# Tuning a nanobody against a DUF1273 family protein

The target is a DUF1273 family protein from an Oscillospiraceae bacterium, and the sequence used here may be just one domain of it. The binder is a 114-residue nanobody.

Target sequence: MISKKEVPGVKICCFTGHRTIAPTTRTYLVALLNKTLEDLIADGFTEFRTGGARGFDTLAALSVLALRQKHPHVRLCLYLPCRDQTKDWPLGDHVIFENILKQADEVHYLFPTYEKGCMHARNRALVDGSDLCIAYLTENRGGTLYTCSYALKQGVALLNLYDKLS

Starting nanobody: QVQLVESGGGLVQAGGSLRLSCAASGSIIIFSQFGWYRQAPGKQRELVAAISYGNLTVYADSVKGRFTLSRDNAKNTVYLQMNSLKPEDTAVYYCNVRTYNSYWGQGTQVTVSS

A model of the two together, with the target as the first chain:
Amino acid sequence: MISKKEVPGVKICCFTGHRTIAPTTRTYLVALLNKTLEDLIADGFTEFRTGGARGFDTLAALSVLALRQKHPHVRLCLYLPCRDQTKDWPLGDHVIFENILKQADEVHYLFPTYEKGCMHARNRALVDGSDLCIAYLTENRGGTLYTCSYALKQGVALLNLYDKLS
Amino acid sequence: QVQLVESGGGLVQAGGSLRLSCAASGSIIIFSQFGWYRQAPGKQRELVAAISYGNLTVYADSVKGRFTLSRDNAKNTVYLQMNSLKPEDTAVYYCNVRTYNSYWGQGTQVTVSS
Repeated sequence: MISKKEVPGVKICCFTGHRTIAPTTRTYLVALLNKTLEDLIADGFTEFRTGGARGFDTLAALSVLALRQKHPHVRLCLYLPCRDQTKDWPLGDHVIFENILKQADEVHYLFPTYEKGCMHARNRALVDGSDLCIAYLTENRGGTLYTCSYALKQGVALLNLYDKLS
Repeated sequence: QVQLVESGGGLVQAGGSLRLSCAASGSIIIFSQFGWYRQAPGKQRELVAAISYGNLTVYADSVKGRFTLSRDNAKNTVYLQMNSLKPEDTAVYYCNVRTYNSYWGQGTQVTVSS
């Protein structure tokens, strides 16, 4: 019998979501996200891709890292638009990002420094090759809408957690 | 395992309307995403429209403003309302349901005469 390491079959989940999460929603969103991730891990998902942004991206990354403690085969992969994306972030956000970066299993930089269009390029790279896109889209605008629409156009399954919270 | 039943195709004059439906049954899960694709003779299958569980829709540029995709989650059914039909809309239309896997219907012919 071929071991699982010798048979490629990685199921891949990416995340996209708003950079602001209402405090009253955060607890319910975290609970739903953790349950969803447990179900996905049980269904064979092993690679989880985040874009490294504040808000939902950070929440998703932290949830994946927490679940990796129970499921050591789970991998967190960061898809970052450039190496200096956090240069203007508040200190607290920068510290959280650096902690996630230190723990990620893979880090992919789309560009060495900021370039026009790098955020969209990162968003497309998150989705390309993924089997599922988990979203937190509360308003049909912004980069989250861009990524969700791209996922639909590419035939990548889309699960918007906001639909389950409302 | 998911079964798809497509209906609503047929022959229509240019400028007319048709409504396609696709009902899904079997192991339907909350992640289900529906799409309509079409394939004309000698051409590759192309996306026409897709709709997420939460009703986010996308359309091919060639059909924007003329086609409307909607879903009834209680019936696990999607509807493609096709208005202002043109001869170039002639194709076999395929329903697609995507969860972690992709499931396809058998197709329904749409023919638009000039």

The site centers on a target helix carrying L145, C148, S149, L152 and K153, which turns through G155 and V156 into the strand A157 to L159. D163 and K164 lie at one edge, and L40, F45 and L132 at another.

All structures and binding effects described here come from computation, and none has been measured. Each round mutates the working design, the best nanobody so far. Numbering runs sequentially along each chain, with no antibody scheme.

## Round 1: A50W

A50, in CDR2, only grazes the target's L152. With tryptophan there, computed binding goes down sharply, and no reliable pose emerges. The gap beside L152 is probably too small for an indole ring, so alanine stays.

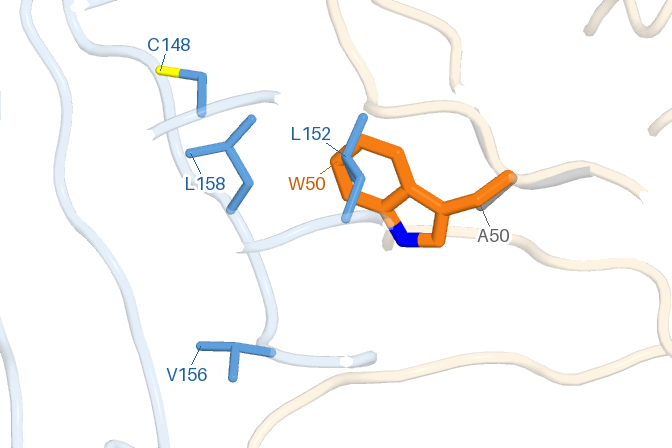
A50W laid onto the earlier pose, with the old side chain in gray, the new one in orange, and target residues C148, L152, V156 and L158 in blue. These views use one predicted model apiece and draw its polar contacts as dashes; only those that persist from model to model count as bonds in the text.

## Round 2: R98E/Y100D

In CDR3, R98 hydrogen bonds to the backbone of target G155 and lies along G155 to A157, while Y100 rests on the target's L40 and F45.

Predicted affinity is far lower, and the complex cannot be modelled with confidence. Glutamate cannot donate a hydrogen bond to a backbone carbonyl, and aspartate suits a hydrophobic patch poorly. Either could be responsible, and both are dropped.

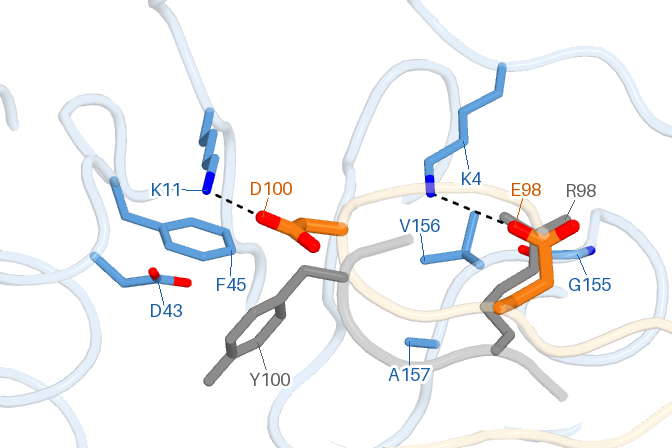
R98E/Y100D with target residues including D43, F45 and G155 to A157.

## Round 3: R98A/N101G

R98, the partner of the target's G155 turn, changes alongside N101, which has no lasting contact. Computed binding goes down steeply, leaving no dependable pose, and the pair is discarded. Losing the hydrogen bond is a plausible cause, although glycine could also loosen CDR3.

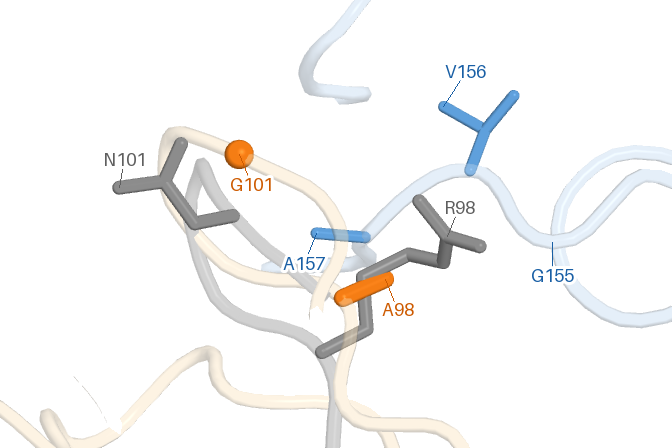
R98A/N101G beside target G155, V156 and A157.

## Round 4: N55G/T99S

N55 in CDR2 makes no persistent contact, and T99 in CDR3 just brushes the target's D131 and A157.

Predicted affinity is higher, and both mutations enter the working design. G55 is still out of contact and S99 only skims A157, so the contacts do not explain the gain. Glycine may ease the CDR2 turn, but its effect is not isolated.

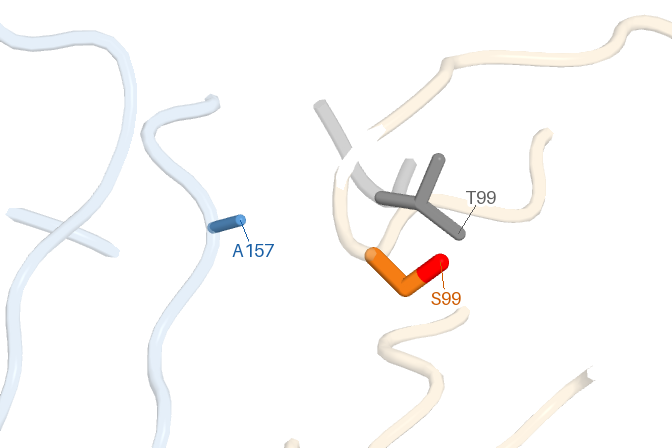
T99S next to target A157.

## Round 5: Y100D

In the working design, Y100 sits against the target's L40 and L132. When aspartate replaces it, computed binding goes down. D100 finds no stable partner and the pose shifts. A short, charged side chain probably cannot cover these leucines, and the target's nearby D43 may repel it. Tyrosine remains.

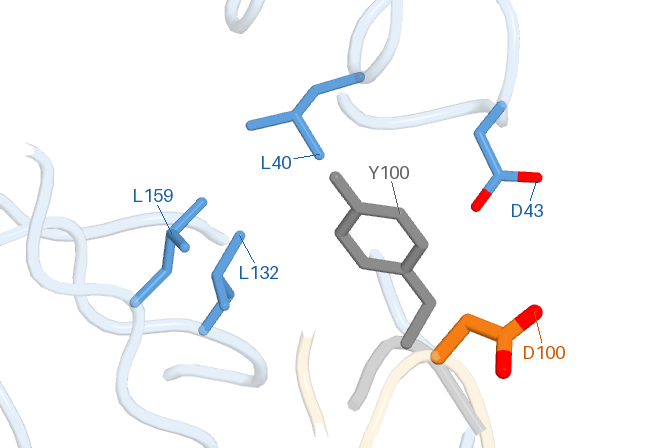
Y100D with target L40, D43, L132 and L159.

## Round 6: S52M/G54K

In CDR2, S52 touches target L152, and the backbone of G54 hydrogen bonds to target D163.

The variant's predicted affinity is much lower, with no trustworthy pose, and it is set aside. Lysine might seem a natural partner for D163, but this loop appears to approach so closely that one or both long side chains do not fit.

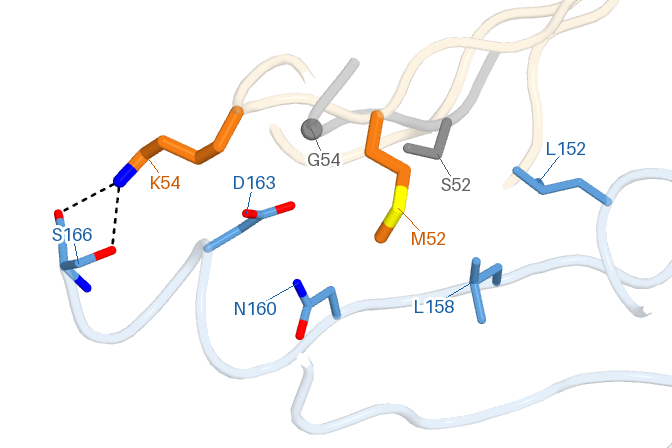
S52M/G54K near target L152, L158, N160 and D163.

## Round 7: Q33D

Q33, in CDR1, contacts the target's L152 and A157 and hydrogen bonds to the backbone of V156 and L158.

Computed binding goes up, and D33 joins the working design. It keeps the backbone bond to L158, gives up the one to V156, and now packs against L152 and L158. A short carboxylate may be a better-placed acceptor for the strand's exposed backbone, which would make geometry more important here than extra hydrogen bonds.

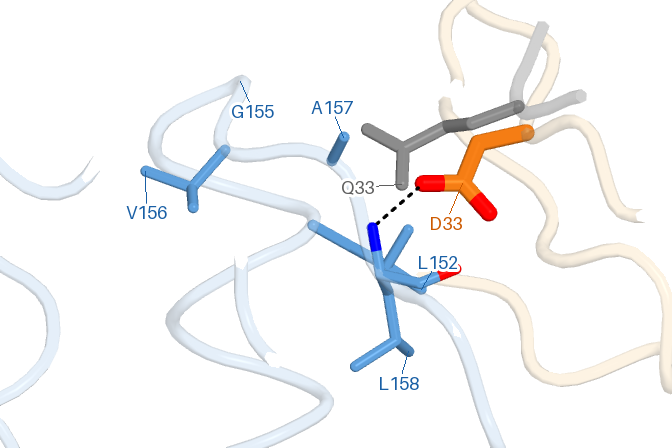
Q33D with target L152 and G155 to L158.

## Round 8: F31D/L56Y/V58N

F31 leans on the target's L159 and K164. L56 covers L145, C148 and L152 on the target helix, and V58 continues along it over S149, L152 and K153.

Predicted affinity is far lower, no convincing pose is found, and nothing carries forward. Making 31 and 58 polar while enlarging 56 probably spoils the hydrophobic fit, though the blame cannot be divided.

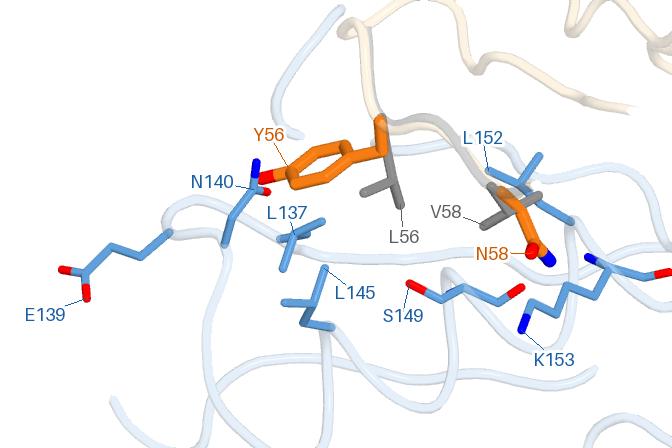
L56Y and V58N laid onto the earlier pose, near target L145, S149, L152 and K153.

## Round 9: F31Y/S32A

F31 again starts against target L159 and K164, while its neighbor S32 has no regular contact.

Here computed binding goes up, and the working design takes both mutations. Y31 keeps the old contacts and also reaches target D163, while A32 stays off the interface. The hydroxyl may suit this polar edge, or alanine may help shape CDR1.

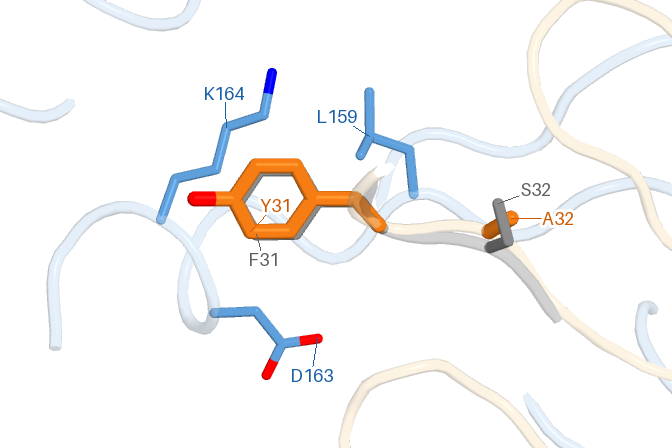
F31Y/S32A with target L159, D163 and K164.

## Round 10: Y53V/L56P/S99D

Y53 rests on target D163, L56 covers the helix around L145, and S99 lightly touches the target's L132 and A157.

Computed binding goes down heavily and the pose becomes uncertain, so all three are rejected. Proline could both distort CDR2 and uncover the helix, but the smaller residue at 53 or the charge at 99 may contribute.

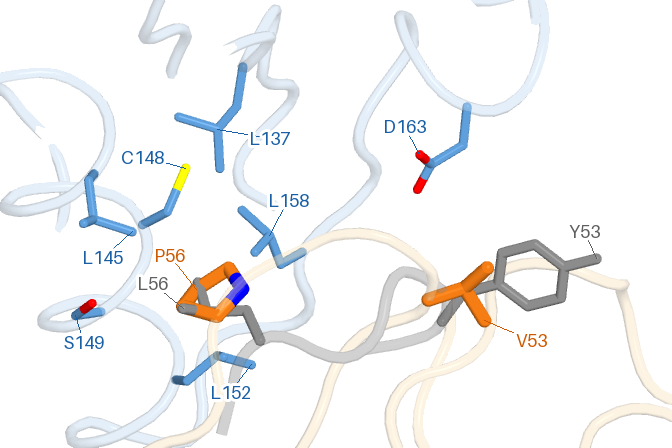
Y53V and L56P with target residues including L145, C148, L152 and D163.

## Round 11: A32S/D33Q/G55N

These mutations restore three starting residues. Of those replaced, only D33 steadily engages the target, at L152 and L158.

Predicted affinity is much lower, and the working design stands. Q33 recovers its original contacts, including the bond to the target's V156 backbone, while S32 and N55 remain uninvolved. This agrees with round 7's preference for aspartate, though positions 32 and 55 may add to the loss through loop shape.

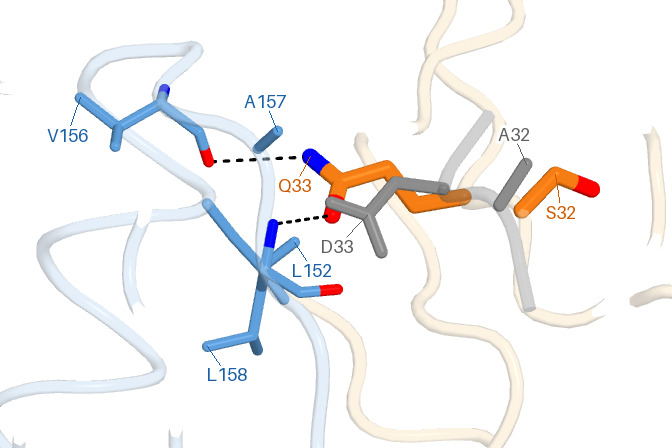
D33Q and A32S beside target L152 and V156 to L158.

## Round 12: Y31F/R98N

Y31 contacts the target's L159, D163 and K164. R98 now hydrogen bonds to the backbone of target L152 and G155 and packs against G155 and A157.

Computed binding is about the same, and the pair is not adopted. F31 loses D163, while N98 retains the G155 bond and the A157 contact. Y100 gains a hydrogen bond to target D43 and contacts with F45 and D131, which may offset the losses. Position 98 seems to need a hydrogen bond donor more than a positive charge.

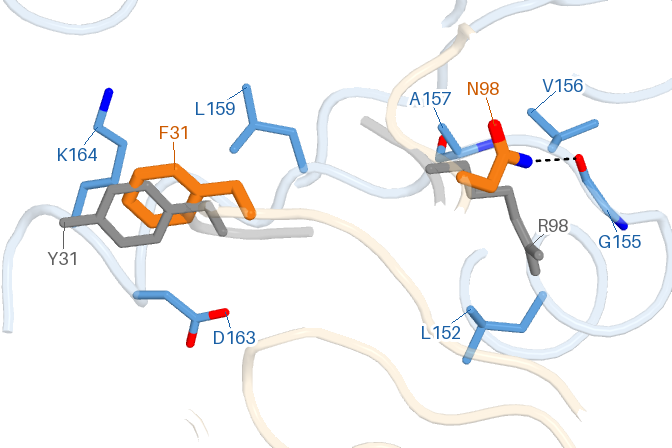
Y31F/R98N with target residues including G155, A157, L159 and D163.

## Round 13: S99N/Y100Q

S99 skims the target's L132 and A157, and Y100 lies on L40 and L132.

Predicted affinity is essentially unchanged, so the working design stays. N99 remains peripheral, and Q100 holds L40 but loses L132. Compared with round 5's aspartate, a longer, neutral side chain appears able to do much of the ring's job.

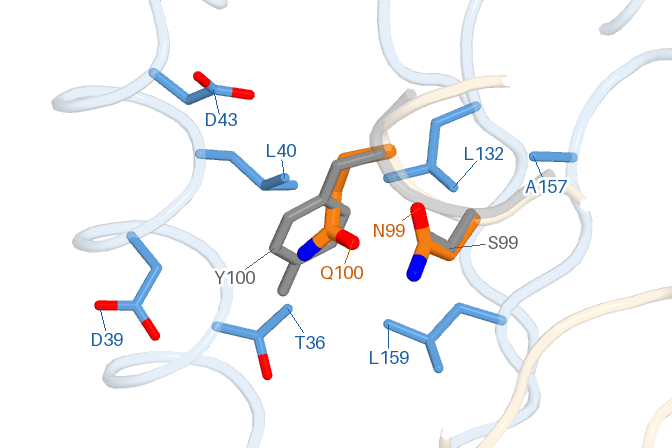
S99N/Y100Q with target residues including L40, D43, L132 and A157.

## Round 14: V58Y

V58 fits against S149, L152 and K153 on the target helix. With tyrosine, predicted affinity is lower. Y58 keeps L152 and K153 but loses S149, and the nanobody's K64 no longer sits near the like-charged K153. Even with that possible repulsion relieved, the ring seems a poorer fit than compact valine, which is retained.

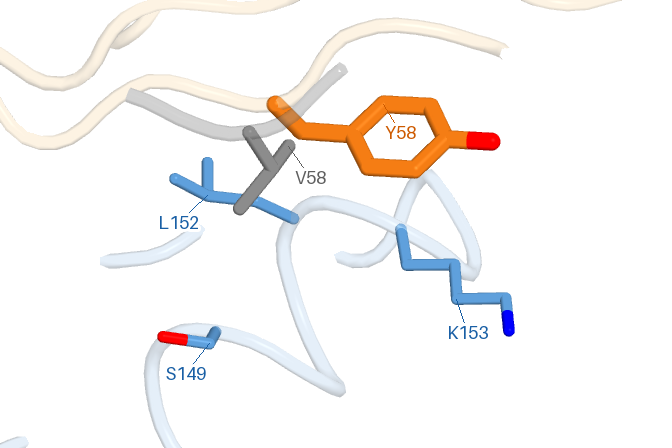
V58Y against target S149, L152 and K153.

## Round 15: D33Y/R98H/Y100E

D33 bonds to the target's L158 backbone, R98 bonds to the backbone at L152 and G155, and Y100 covers L40 and L132.

Computed binding goes down sharply, without a credible pose, and the variant is dropped. Tyrosine may crowd the strand, histidine may miss the turn, and glutamate puts an acid near target D43. Their separate effects are unknown.

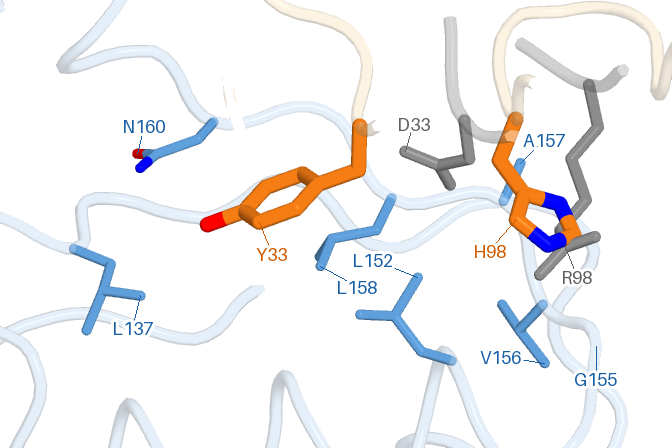
D33Y and R98H with target residues including L152 and G155 to L158.

## Round 16: V58S/S99E

V58 spans the target's S149, L152 and K153, whereas S99 only brushes L132 and A157.

Predicted affinity is far lower, and neither mutation is kept. S58 loses S149, and E99 adds only glancing contacts with target L159 and K164. The center also rearranges: D33 stops packing on L152 and L158, and S52 leaves L152. New contacts from A50 to L152 and from Y100 to target D39 apparently cannot compensate. Either mutation might be unseating the nanobody.

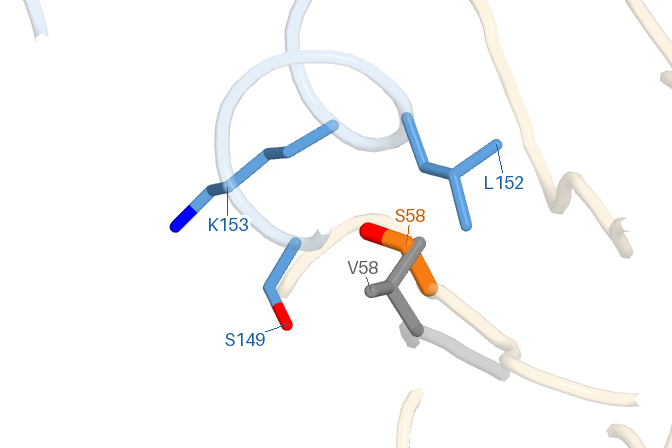
V58S beside target S149, L152 and K153.

## Round 17: I30R/F34M/S99T

I30 and F34 in CDR1 have no consistent target contact in the working design, and S99 grazes the target's L132 and A157.

Computed binding goes up, and all three are kept. R30 and M34 stay out of contact, and T99 only brushes A157. Elsewhere, the nanobody's D61 forms a salt bridge with target K153, and Y100 packs against and hydrogen bonds to target D43. The effect looks indirect, perhaps a subtle reseating, and no single mutation can be credited.

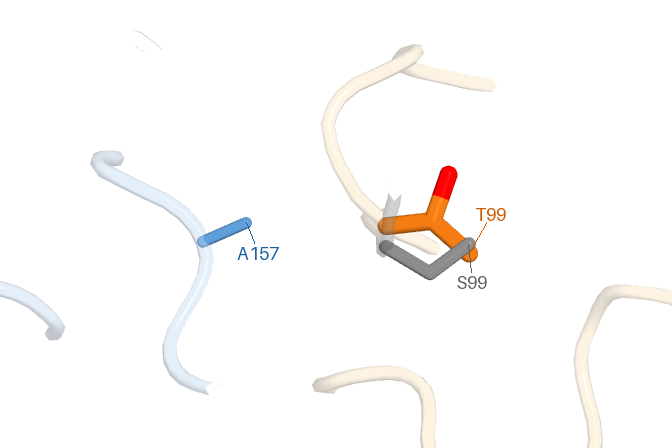
S99T next to target A157.

## What this target wants

The best design is that of round 17, with a confidently modelled interface and much higher predicted affinity than the start. It carries I30R/F31Y/S32A/Q33D/F34M/N55G, and position 99 is back to threonine.

Final nanobody: QVQLVESGGGLVQAGGSLRLSCAASGSIIRYADMGWYRQAPGKQRELVAAISYGGLTVYADSVKGRFTLSRDNAKNTVYLQMNSLKPEDTAVYYCNVRTYNSYWGQGTQVTVSS

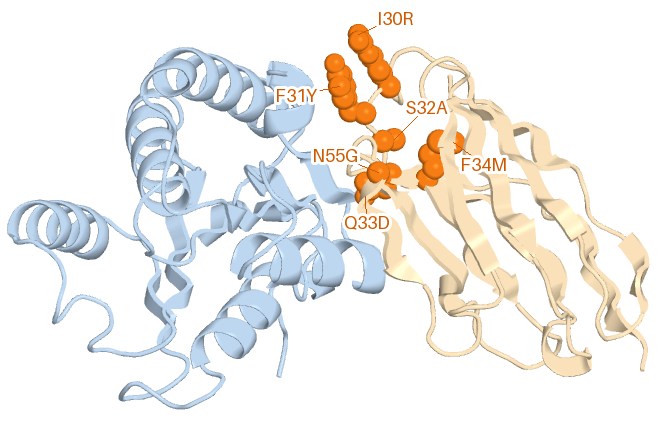
The final complex, with the target in pale blue, the nanobody in pale orange, and side chains that differ from the start as orange spheres.

The predictions favor a snug, aliphatic cover for the target helix around L152, supplied by the nanobody's L56 and V58. Beside it they favor short hydrogen bond acceptor D33 against the target's L158 backbone, the only improvement traced to a single mutation. Position 98 appears to want a donor for the G155 backbone, either arginine or, in the one pairing tried, asparagine.

At the edges, the favored design places aromatic Y31 against the target's D163 and K164, with Y53 and the G54 backbone also meeting D163. Framework residues L47 and D61, along with the Y59 backbone, engage target K153. Position 100 suits a long, neutral side chain reaching target L40, with tyrosine also able to bond to D43.

The predictions argue against bulk at nanobody positions 50 and 58 and against aspartate at 100. Combined mutations also warn, less conclusively, against long side chains at 52 and 54, replacing L56, and acids at 98 or 99. Positions 30, 32, 34 and 55 make no steady contact in the final design, yet each changed in a round that raised computed binding, so residues supporting the loops deserve attention too.